The starting design is a nanobody directed at tRNA-intron lyase from Vairimorpha, an enzyme that cuts introns out of precursor tRNAs. All structures and binding outcomes described here come from computation, not measurement.

Target sequence: MSFPSLEFKKSVLIEHFKFLGFYVNDGIKYGIDFLLYTDDPSNVHSKYGVLIENNHSFFDLMSVQRVCNSVKKELIVVVFKNSTQFELFSVERFIV

Starting nanobody: EVQLVESGGGLVQAGGSLRLSCVASGIDISSSDMAWYRQPPGNERDWVATIIQNLILYADSVKGRFTVSRDNAKNTLYLQMNSLEPEDTATYYCWDANARIWGQGTLVTVSS

Predicted structure:
């Protein structure tokens, strides 16, 4: 059984968040996989950044978290268990 | 037939609490991704909260005051609303993203 590709994981998540009513755009500008908007992106800033976990170190995750916090976005980290199952984690500010 | 039915709305004074229920039939919501939306009188439908897998997300305006929970045995999604403000006056809707259906809504009126 092969591991799902990043492209596959992105496609699964994009569909999932769109069904929940979020608008989704590319997040490469912030070092993350995509951005979630609660309304049309022409009208609002993104609320969440989404990072698909892929052998990230703790320091890698903290670095992404700091970028998201600096632009007032909440970070969601997604961990795939297999091609169809995943878990989401909200990463809160860890530091004073 | 797949159906969501909201209930628990009513008139409440500012600072009060209400618990809304969204009872599902024709689907098992235990693994569904679901959301609460609200539509203030004369305005567009606004996002309130989403339950996705093991994570619950809230709009900034309700964070810390509203709590989403799910009772799988009763096939029901709840919205506990505390410290209600007049700005929370709206018709509240339940949305199931897997079935792509809305409930009929329940009216919440918060008086000052």
């Amino acid at each position: 059984m092969s591991f799902p590709s990043l492209e596959f994981k992105k496609s699964v998540l994009i569909e999932h968040f769109k069904f929940l009513g979020f608008y989704v755009n590319d997040g490469i500008k912030y070092g993350i996989d995509f951005l979630l908007y609660t309304d049309d992106p022409s009208n609002v800033h993104s609320k969440y950044g989404v990072l698909i976990e892929n052998n990230h170190s703790f320091f890698d995750l903290m670095s992404v978290q700091r970028v998201c916090n600096s632009v007032k976005k909440e970070l969601i980290v997604v961990v795939f268990k297999n091609s169809t199952q995943f878990e989401l984690f909200s990463v809160e500010r860890f530091i004073v | 037939e797949v159906q969501l039915v909201e209930s628990g709305g009513g008139l409440v004074q500012a600072g009060g609490s209400l618990r809304l229920s969204c009872v599902a039939s024709g689907i098992d919501i235990s693994s569904s991704d679901m959301a609460w939306y609200r539509q203030p009188p004369g305005n567009e439908r606004d996002w309130v909260a989403t339950i996705i897998q093991n994570l619950i997300l809230y709009a900034d305006s309700v964070k810390g005051r509203f709590t989403v929970s799910r009772d799988n045995a009763k096939n029901t999604l709840y919205l506990q609303m505390n410290s209600l403000e007049p700005e929370d006056t709206a018709t509240y809707y339940c949305w199931d993203a897997n079935a792509r259906i809305w409930g009929q809504g329940t009216l919440v009126t918060v008086s000052s």

Residues are numbered sequentially along each chain, not by an antibody scheme. The nanobody sits against a target helix bearing His16, Phe17, Phe19 and Leu20, and extends over the neighboring strands. Its CDR1 residue Asp33 hydrogen-bonds to the target's His16, while CDR3 lies against the target's Phe19 and Leu20. CDR2 covers a largely hydrophobic patch that includes the target's Phe22, Tyr48, Ile76 and Leu88. The framework contributes too, with Tyr37 bonding to the helix backbone and Asp60 and Lys63 forming salt bridges to the target's Lys47 and Glu74, respectively. Each round makes substitutions in the template, meaning the best design so far, and is judged against it.

The first round changes Leu55 to Trp in CDR2 and Asn98 to His in CDR3. Leu55 touches the target's Ile76 and Leu88, while Asn98 has no lasting contact. The variant outperforms the starting design in silico and becomes the template. Trp55 lies against the target's Tyr48, Glu74 and Ser90, and His98 meets its His16 and Phe86. The pose also shifts: the nanobody's Tyr37 moves its backbone hydrogen bond from the target's Leu20 to Phe19, and Trp47 leaves the target's Phe22 and Thr38 and bonds to the Leu20 backbone. Both new rings plausibly add buried surface, but this round cannot divide the credit.

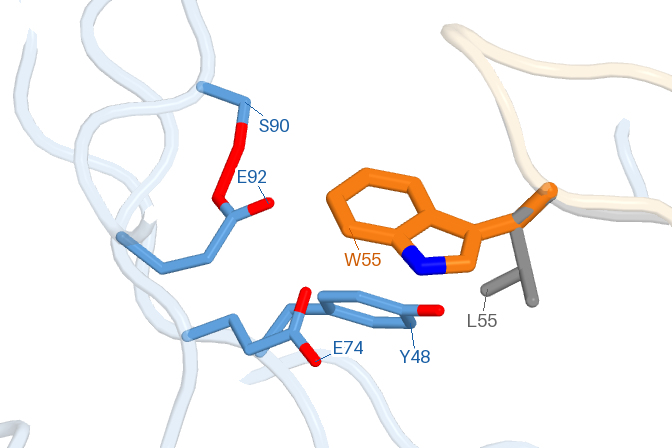
Leu55 to Trp near the target's Tyr48, Glu74 and Ser90, with the old binder laid onto the new pose, the old side chain gray, the new one orange and target residues blue. Each close-up shows one of several predicted models, with close polar atoms joined by dashes; the text follows the consensus of the predictions, so the two can differ.

Next comes His98 to Gln, replacing the ring that touches the target's His16 and Phe86. Predicted affinity is much lower, and the model cannot place the nanobody reliably. Glutamine can still form hydrogen bonds, so the missing feature may be a flat ring to set against these aromatic neighbors.

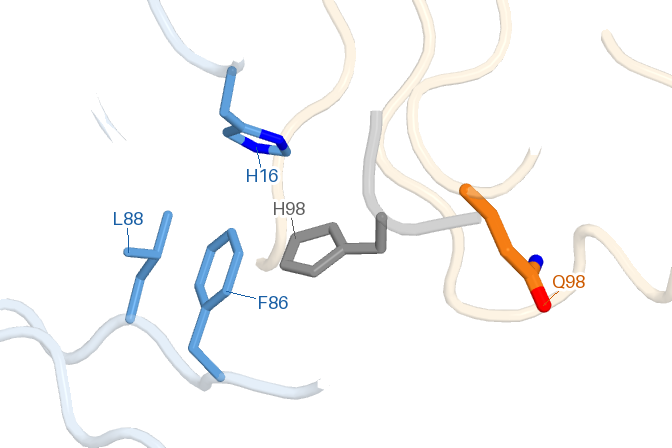
His98 to Gln beside the target's His16, Phe86 and Leu88.

The third round pairs Gln53 to Gly with Arg100 to Asn. In the template, Gln53 touches the target's Leu88 and hydrogen-bonds to its backbone, and Arg100 forms a salt bridge with the target's Glu15. This variant ranks far worse, with no dependable binding geometry. Glycine has no side chain to cover the strand and asparagine has no positive charge, so either could be responsible.

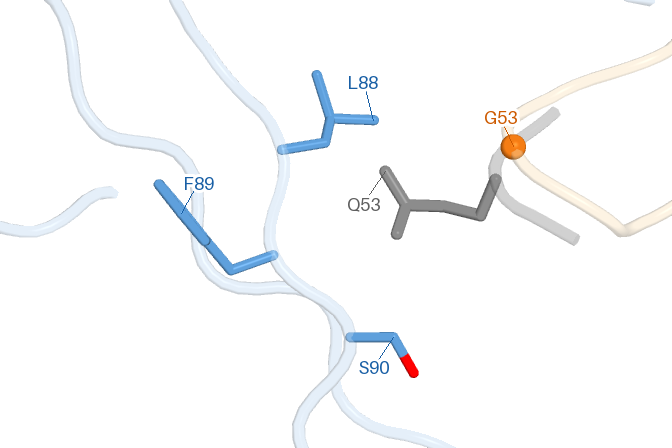
Gln53 to Gly, overlaid on the template's pose, near the target's Leu88, Phe89 and Ser90.

Ala97 to Leu and Arg100 to Met follow. Ala97 nestles against the target's His16 and Leu20, bonding to His16 through its own backbone, while Arg100 pairs with the target's Glu15. By the model, the variant is far less likely to bind, and its position is uncertain. Leucine may be too large for the space beside the helix, and methionine is long like arginine but uncharged.

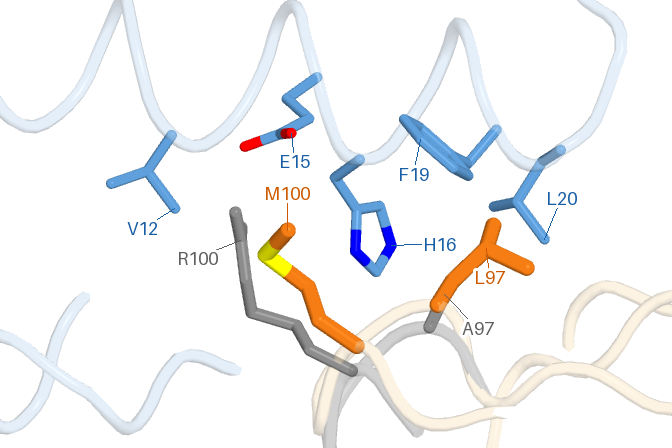
Ala97 to Leu and Arg100 to Met, overlaid on the template's pose, by the target's Glu15, His16, Phe19 and Leu20.

In CDR2, the fifth round combines Ile52 to Met with Trp55 to Phe. Ile52 sits among the target's Phe17, Phe22 and Leu88, and Trp55 spans its Tyr48, Glu74 and Ser90. The modelled interaction gets much weaker, and no trustworthy pose emerges. Both substitutions remain hydrophobic, which suggests that shape matters: methionine is more flexible than isoleucine, and phenylalanine is smaller than tryptophan.

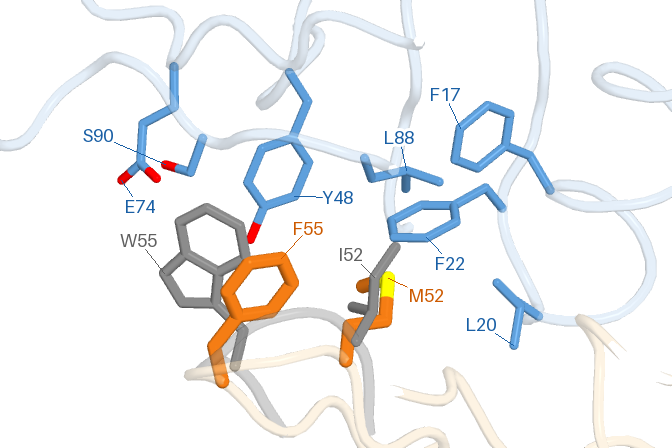
Ile52 to Met and Trp55 to Phe, overlaid on the template's pose, among the target's Phe17, Phe22, Tyr48, Glu74 and Leu88.

Asp33 to Pro and Ala97 to Gln alter two nanobody residues that each touch the target's His16 and Leu20 and hydrogen-bond to that histidine. The pair underperforms badly in silico, leaving the complex ill defined. Proline cannot reproduce aspartate's side-chain bond, and glutamine may crowd the helix.

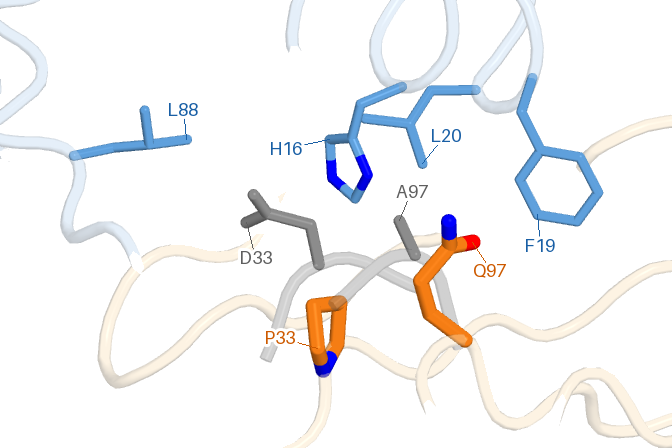
Asp33 to Pro and Ala97 to Gln near the target's His16, Phe19 and Leu20.

Round seven tries Leu57 to Glu with Ala97 to Met. Leu57 rests against the target's Phe22, and Ala97 against its His16 and Leu20. The result ranks far worse and has no reliable placement. Burying a charge beside an aromatic ring is usually costly, and methionine again adds bulk at position 97. Every enlargement of that alanine has come with another substitution, however, so crowding remains an inference.

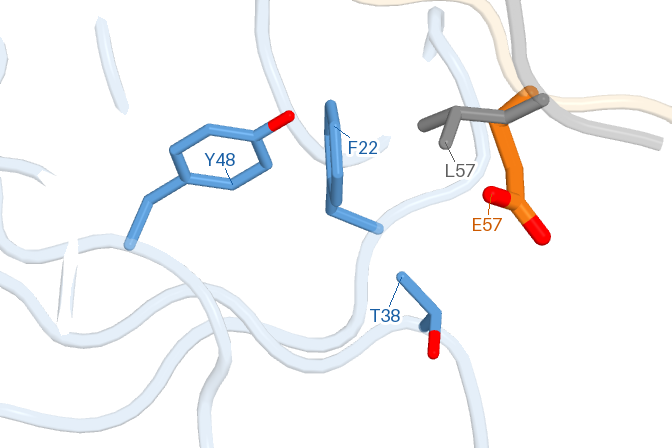
Leu57 to Glu beside the target's Phe22, Thr38 and Tyr48.

Thr50 to Phe and Leu57 to Phe are tested together. Thr50 touches the target's Leu20 and hydrogen-bonds to its backbone, while Leu57 contacts its Phe22. Predicted affinity falls sharply, and the model settles on no convincing arrangement. Position 50 loses its hydroxyl, and two added rings may be more than this region can hold.

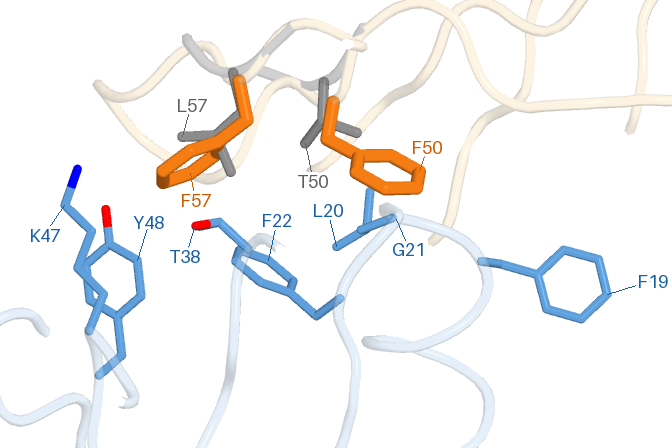
Thr50 to Phe and Leu57 to Phe, overlaid on the template's pose, near the target's Leu20, Gly21, Phe22 and Tyr48.

The ninth round makes one substitution, Leu57 to Val, again at the contact with the target's Phe22. The variant ranks about the same, so the template keeps leucine. Val57 still touches the target's Phe22 and also meets its Thr38 and Tyr48. Either aliphatic side chain seems adequate here, and a longer list of neighbors need not mean a better design.

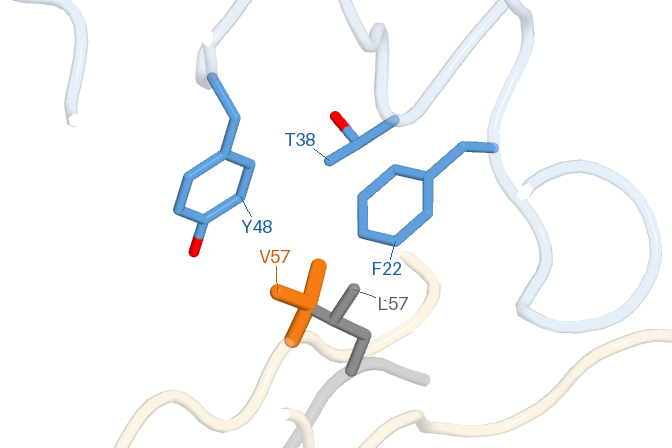
Leu57 to Val with the target's Phe22, Thr38 and Tyr48.

Trp55 to Tyr exchanges the ring lying across the target's Tyr48, Glu74 and Ser90 for another aromatic. The modelled interaction becomes far weaker, and the pose is no longer credible. Because this substitution stands alone, it indicates that aromatic character is not sufficient. The breadth of tryptophan's fused rings probably suits this surface.

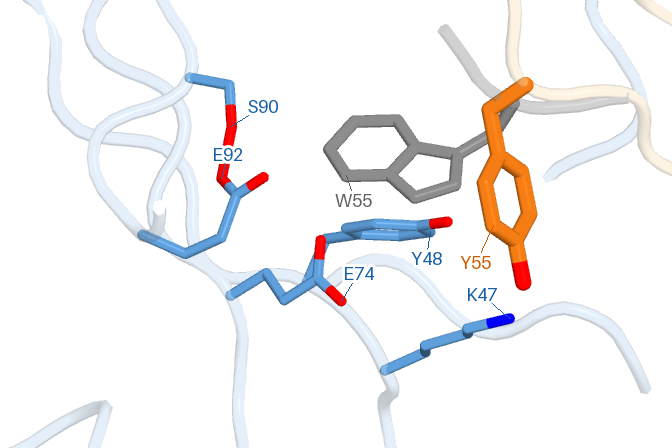
Trp55 to Tyr, overlaid on the template's pose, near the target's Tyr48, Glu74 and Ser90.

Arg100 to Tyr then replaces the salt-bridge partner of the target's Glu15. The model finds this design much less likely to bind and cannot position it with confidence. Tyrosine could donate a hydrogen bond to glutamate, but it offers no opposite charge, which may be what this site needs.

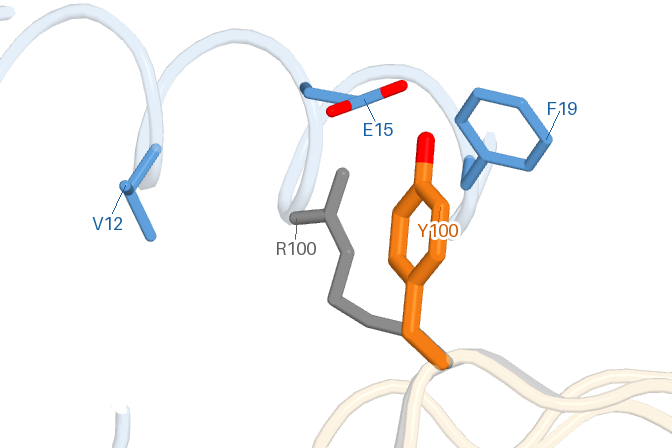
Arg100 to Tyr, overlaid on the template's pose, by the target's Val12, Glu15 and Phe19.

Round twelve joins Asp33 to Phe with Gln53 to Thr. Asp33 hydrogen-bonds to the target's His16, and Gln53 to the backbone of its Leu88. The variant underperforms by a wide margin in silico, without a well-defined complex. Phenylalanine puts a bulky ring where a small polar group was, and threonine may be too short to cover the strand. Their effects cannot be separated.

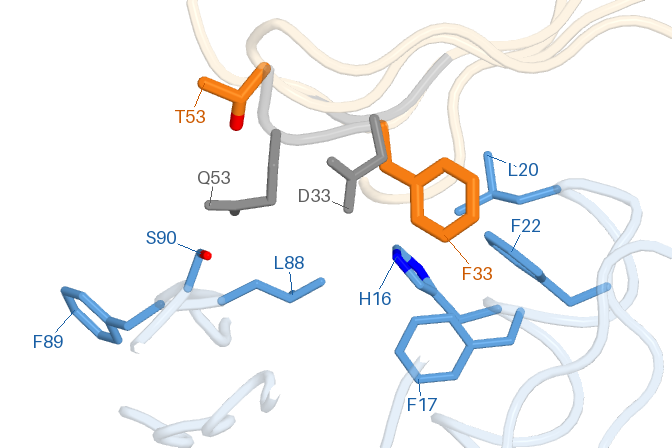
Asp33 to Phe and Gln53 to Thr, overlaid on the template's pose, near the target's His16, Leu20 and Leu88.

Asp33 to Ala, on its own, trims the side chain that touches the target's His16 and Leu20. Predicted affinity is far lower, and the nanobody's placement becomes doubtful. Alanine is unlikely to clash with anything, so the loss points to the carboxylate itself, probably through its bond to the histidine.

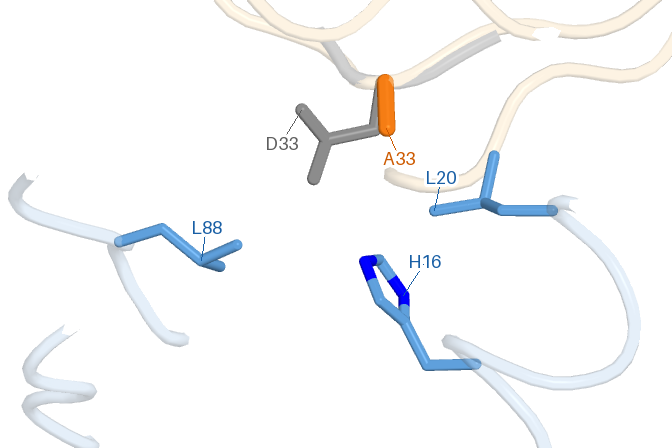
Asp33 to Ala, overlaid on the template's pose, beside the target's His16, Leu20 and Leu88.

Arg100 to Asn now returns without a partner substitution, at the salt bridge to the target's Glu15. It ranks much worse and yields no dependable pose. This substitution is enough to account for the third round's result, leaving the effect of Gly53 unknown. Methionine, tyrosine and asparagine all lack arginine's charge, which is the simplest shared explanation.

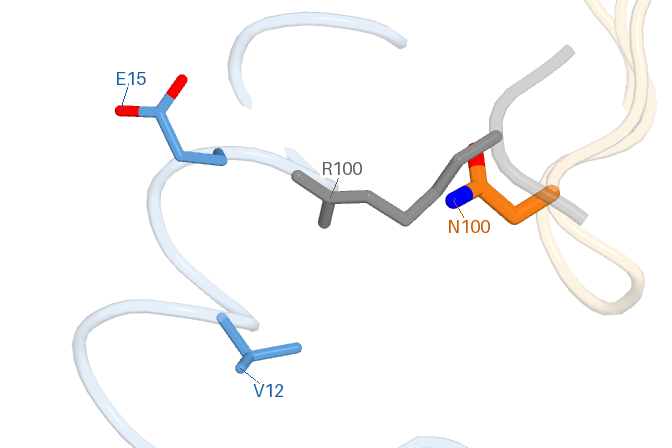
Arg100 to Asn near the target's Val12 and Glu15.

Round fifteen brings Ile52 to Phe and Gln53 to Leu. Ile52 contacts the target's Phe17, Phe22 and Leu88, and Gln53 lies along that leucine, bonded to its backbone. The modelled interaction gets stronger, and both substitutions enter the template. Phe52 reaches the target's Phe22, Tyr48 and Ile76, while Leu53 gives up the hydrogen bond and lies against its Ile76 and Leu88. Elsewhere, the nanobody's Ala97 loses its close fit against the target's His16. Better coverage of the hydrophobic patch may explain the gain, though the pair alone does not show which residue supplies it.

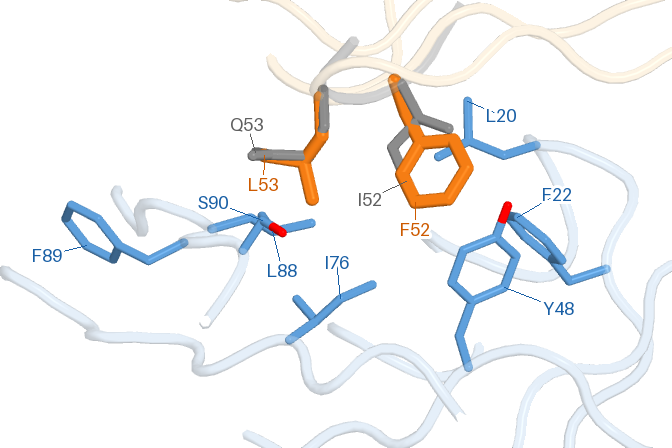
Ile52 to Phe and Gln53 to Leu among the target's Phe22, Tyr48, Ile76 and Leu88.

On this template, Asp33 to Met and Arg100 to Tyr replace the polar partners of the target's His16 and Glu15, respectively. The design is far less likely to bind, by the model, and has no reliable orientation. This agrees with the earlier single substitutions at both positions, and suggests that the more hydrophobic CDR2 cannot make up for losing both polar links.

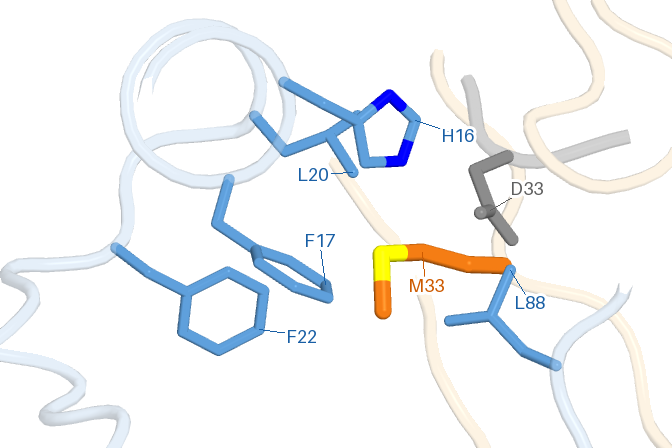
Asp33 to Met near the target's His16, Phe17 and Leu20.

Trp55 to Leu and His98 to Gln come next. Trp55 now touches the target's Tyr48, Glu74 and Ile76, and His98 its His16 and Phe86. The variant underperforms in silico and is not kept. Leu55 contacts the target's Lys47 and Tyr48, while Gln98 finds no steady partner. The nanobody's Trp95 gains contact with the target's Leu20, but Asp33 comes away from the target's His16 and Trp47 loses its backbone bond to Leu20. The two rings may therefore help hold the wider interface in register, although the drop is milder than with Gln98 alone on the earlier template, a difference the contacts do not explain.

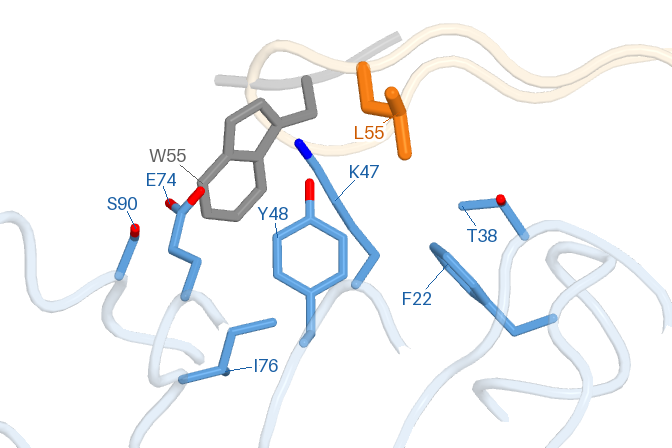
Trp55 to Leu near the target's Lys47, Tyr48, Glu74 and Ile76.

Phe52 to Ile restores the original residue in place of the ring touching the target's Phe22, Tyr48 and Ile76. Predicted affinity is higher, and this variant becomes the template. Ile52 once more sits among the target's Phe17, Phe22 and Leu88, and Ala97 regains its fit against the target's His16. The compact, branched side chain seems to suit this pocket better. The design now differs from the first round's only by Gln53 to Leu, so that substitution earns the credit for the gain in round fifteen, probably by matching its hydrophobic neighbors.

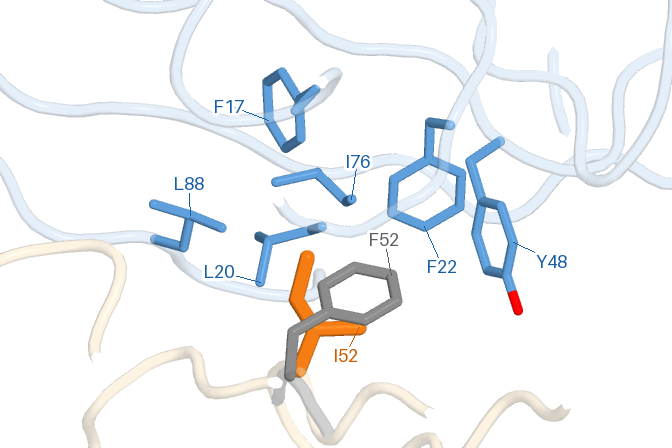
Phe52 to Ile among the target's Phe17, Phe22, Tyr48 and Leu88.

Round nineteen combines Trp95 to Lys with His98 to Thr in CDR3. Trp95 lies against the target's Phe19, and His98 against its His16 and Phe86. The variant ranks far worse, and the model offers no convincing complex. Both substitutions take a ring away from aromatic partners, and lysine brings a charge to a hydrophobic contact, so either may contribute.

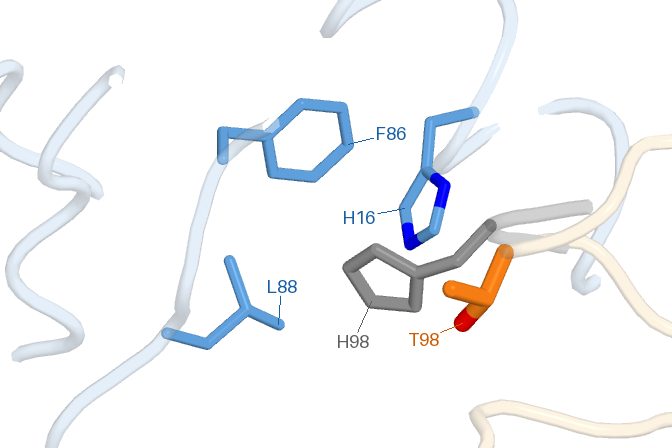
His98 to Thr beside the target's His16, Phe86 and Leu88.

The best design overall is the template from round eighteen, carrying Gln53 to Leu, Leu55 to Trp and Asn98 to His. It far outperforms the starting nanobody in silico, and its interface is predicted with confidence.

Final nanobody: EVQLVESGGGLVQAGGSLRLSCVASGIDISSSDMAWYRQPPGNERDWVATIILNWILYADSVKGRFTVSRDNAKNTLYLQMNSLEPEDTATYYCWDAHARIWGQGTLVTVSS

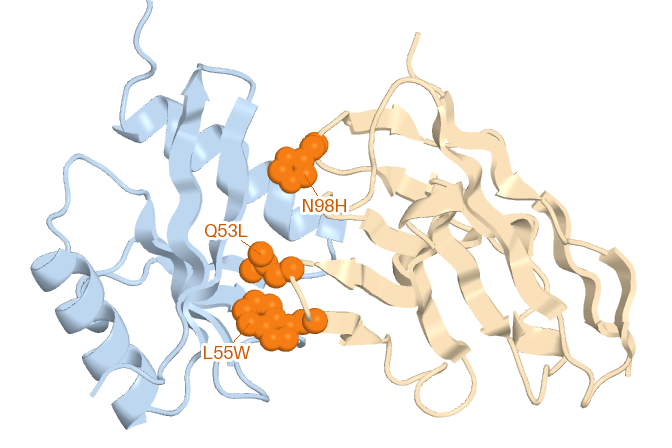
The whole final complex, with the target pale blue, the binder pale orange and side chains that differ from the start shown as orange spheres.

Along the target's helix, the predictions favor specific polar partners around a hydrophobic center. The binder's Asp33 hydrogen-bonds to the target's His16, Arg100 pairs with its Glu15, and the ring of His98 lies against its His16 and Phe86. The target's Phe19 is covered by the binder's Tyr37, Trp95 and Trp102, while Tyr37, Trp47 and Thr50 bond to the target backbone at Phe19 and Leu20. A small residue at binder position 97 appears to fit best, though the evidence comes only from paired substitutions.

Over the neighboring patch, the predictions favor hydrophobic side chains of the appropriate shape: isoleucine at binder position 52 for the target's Phe17, Phe22 and Leu88; leucine at 53 for its Ile76, Leu88 and Phe89; tryptophan at 55 for its Tyr48, Glu74 and Ile76; and leucine or valine at 57 for its Phe22. They argue against removing the charged groups at binder positions 33 and 100, shrinking Trp55, giving up the ring at 98 or placing phenylalanine at 52. More tentatively, they also disfavor bulk at 50 and 97, and charge or a large ring at 57.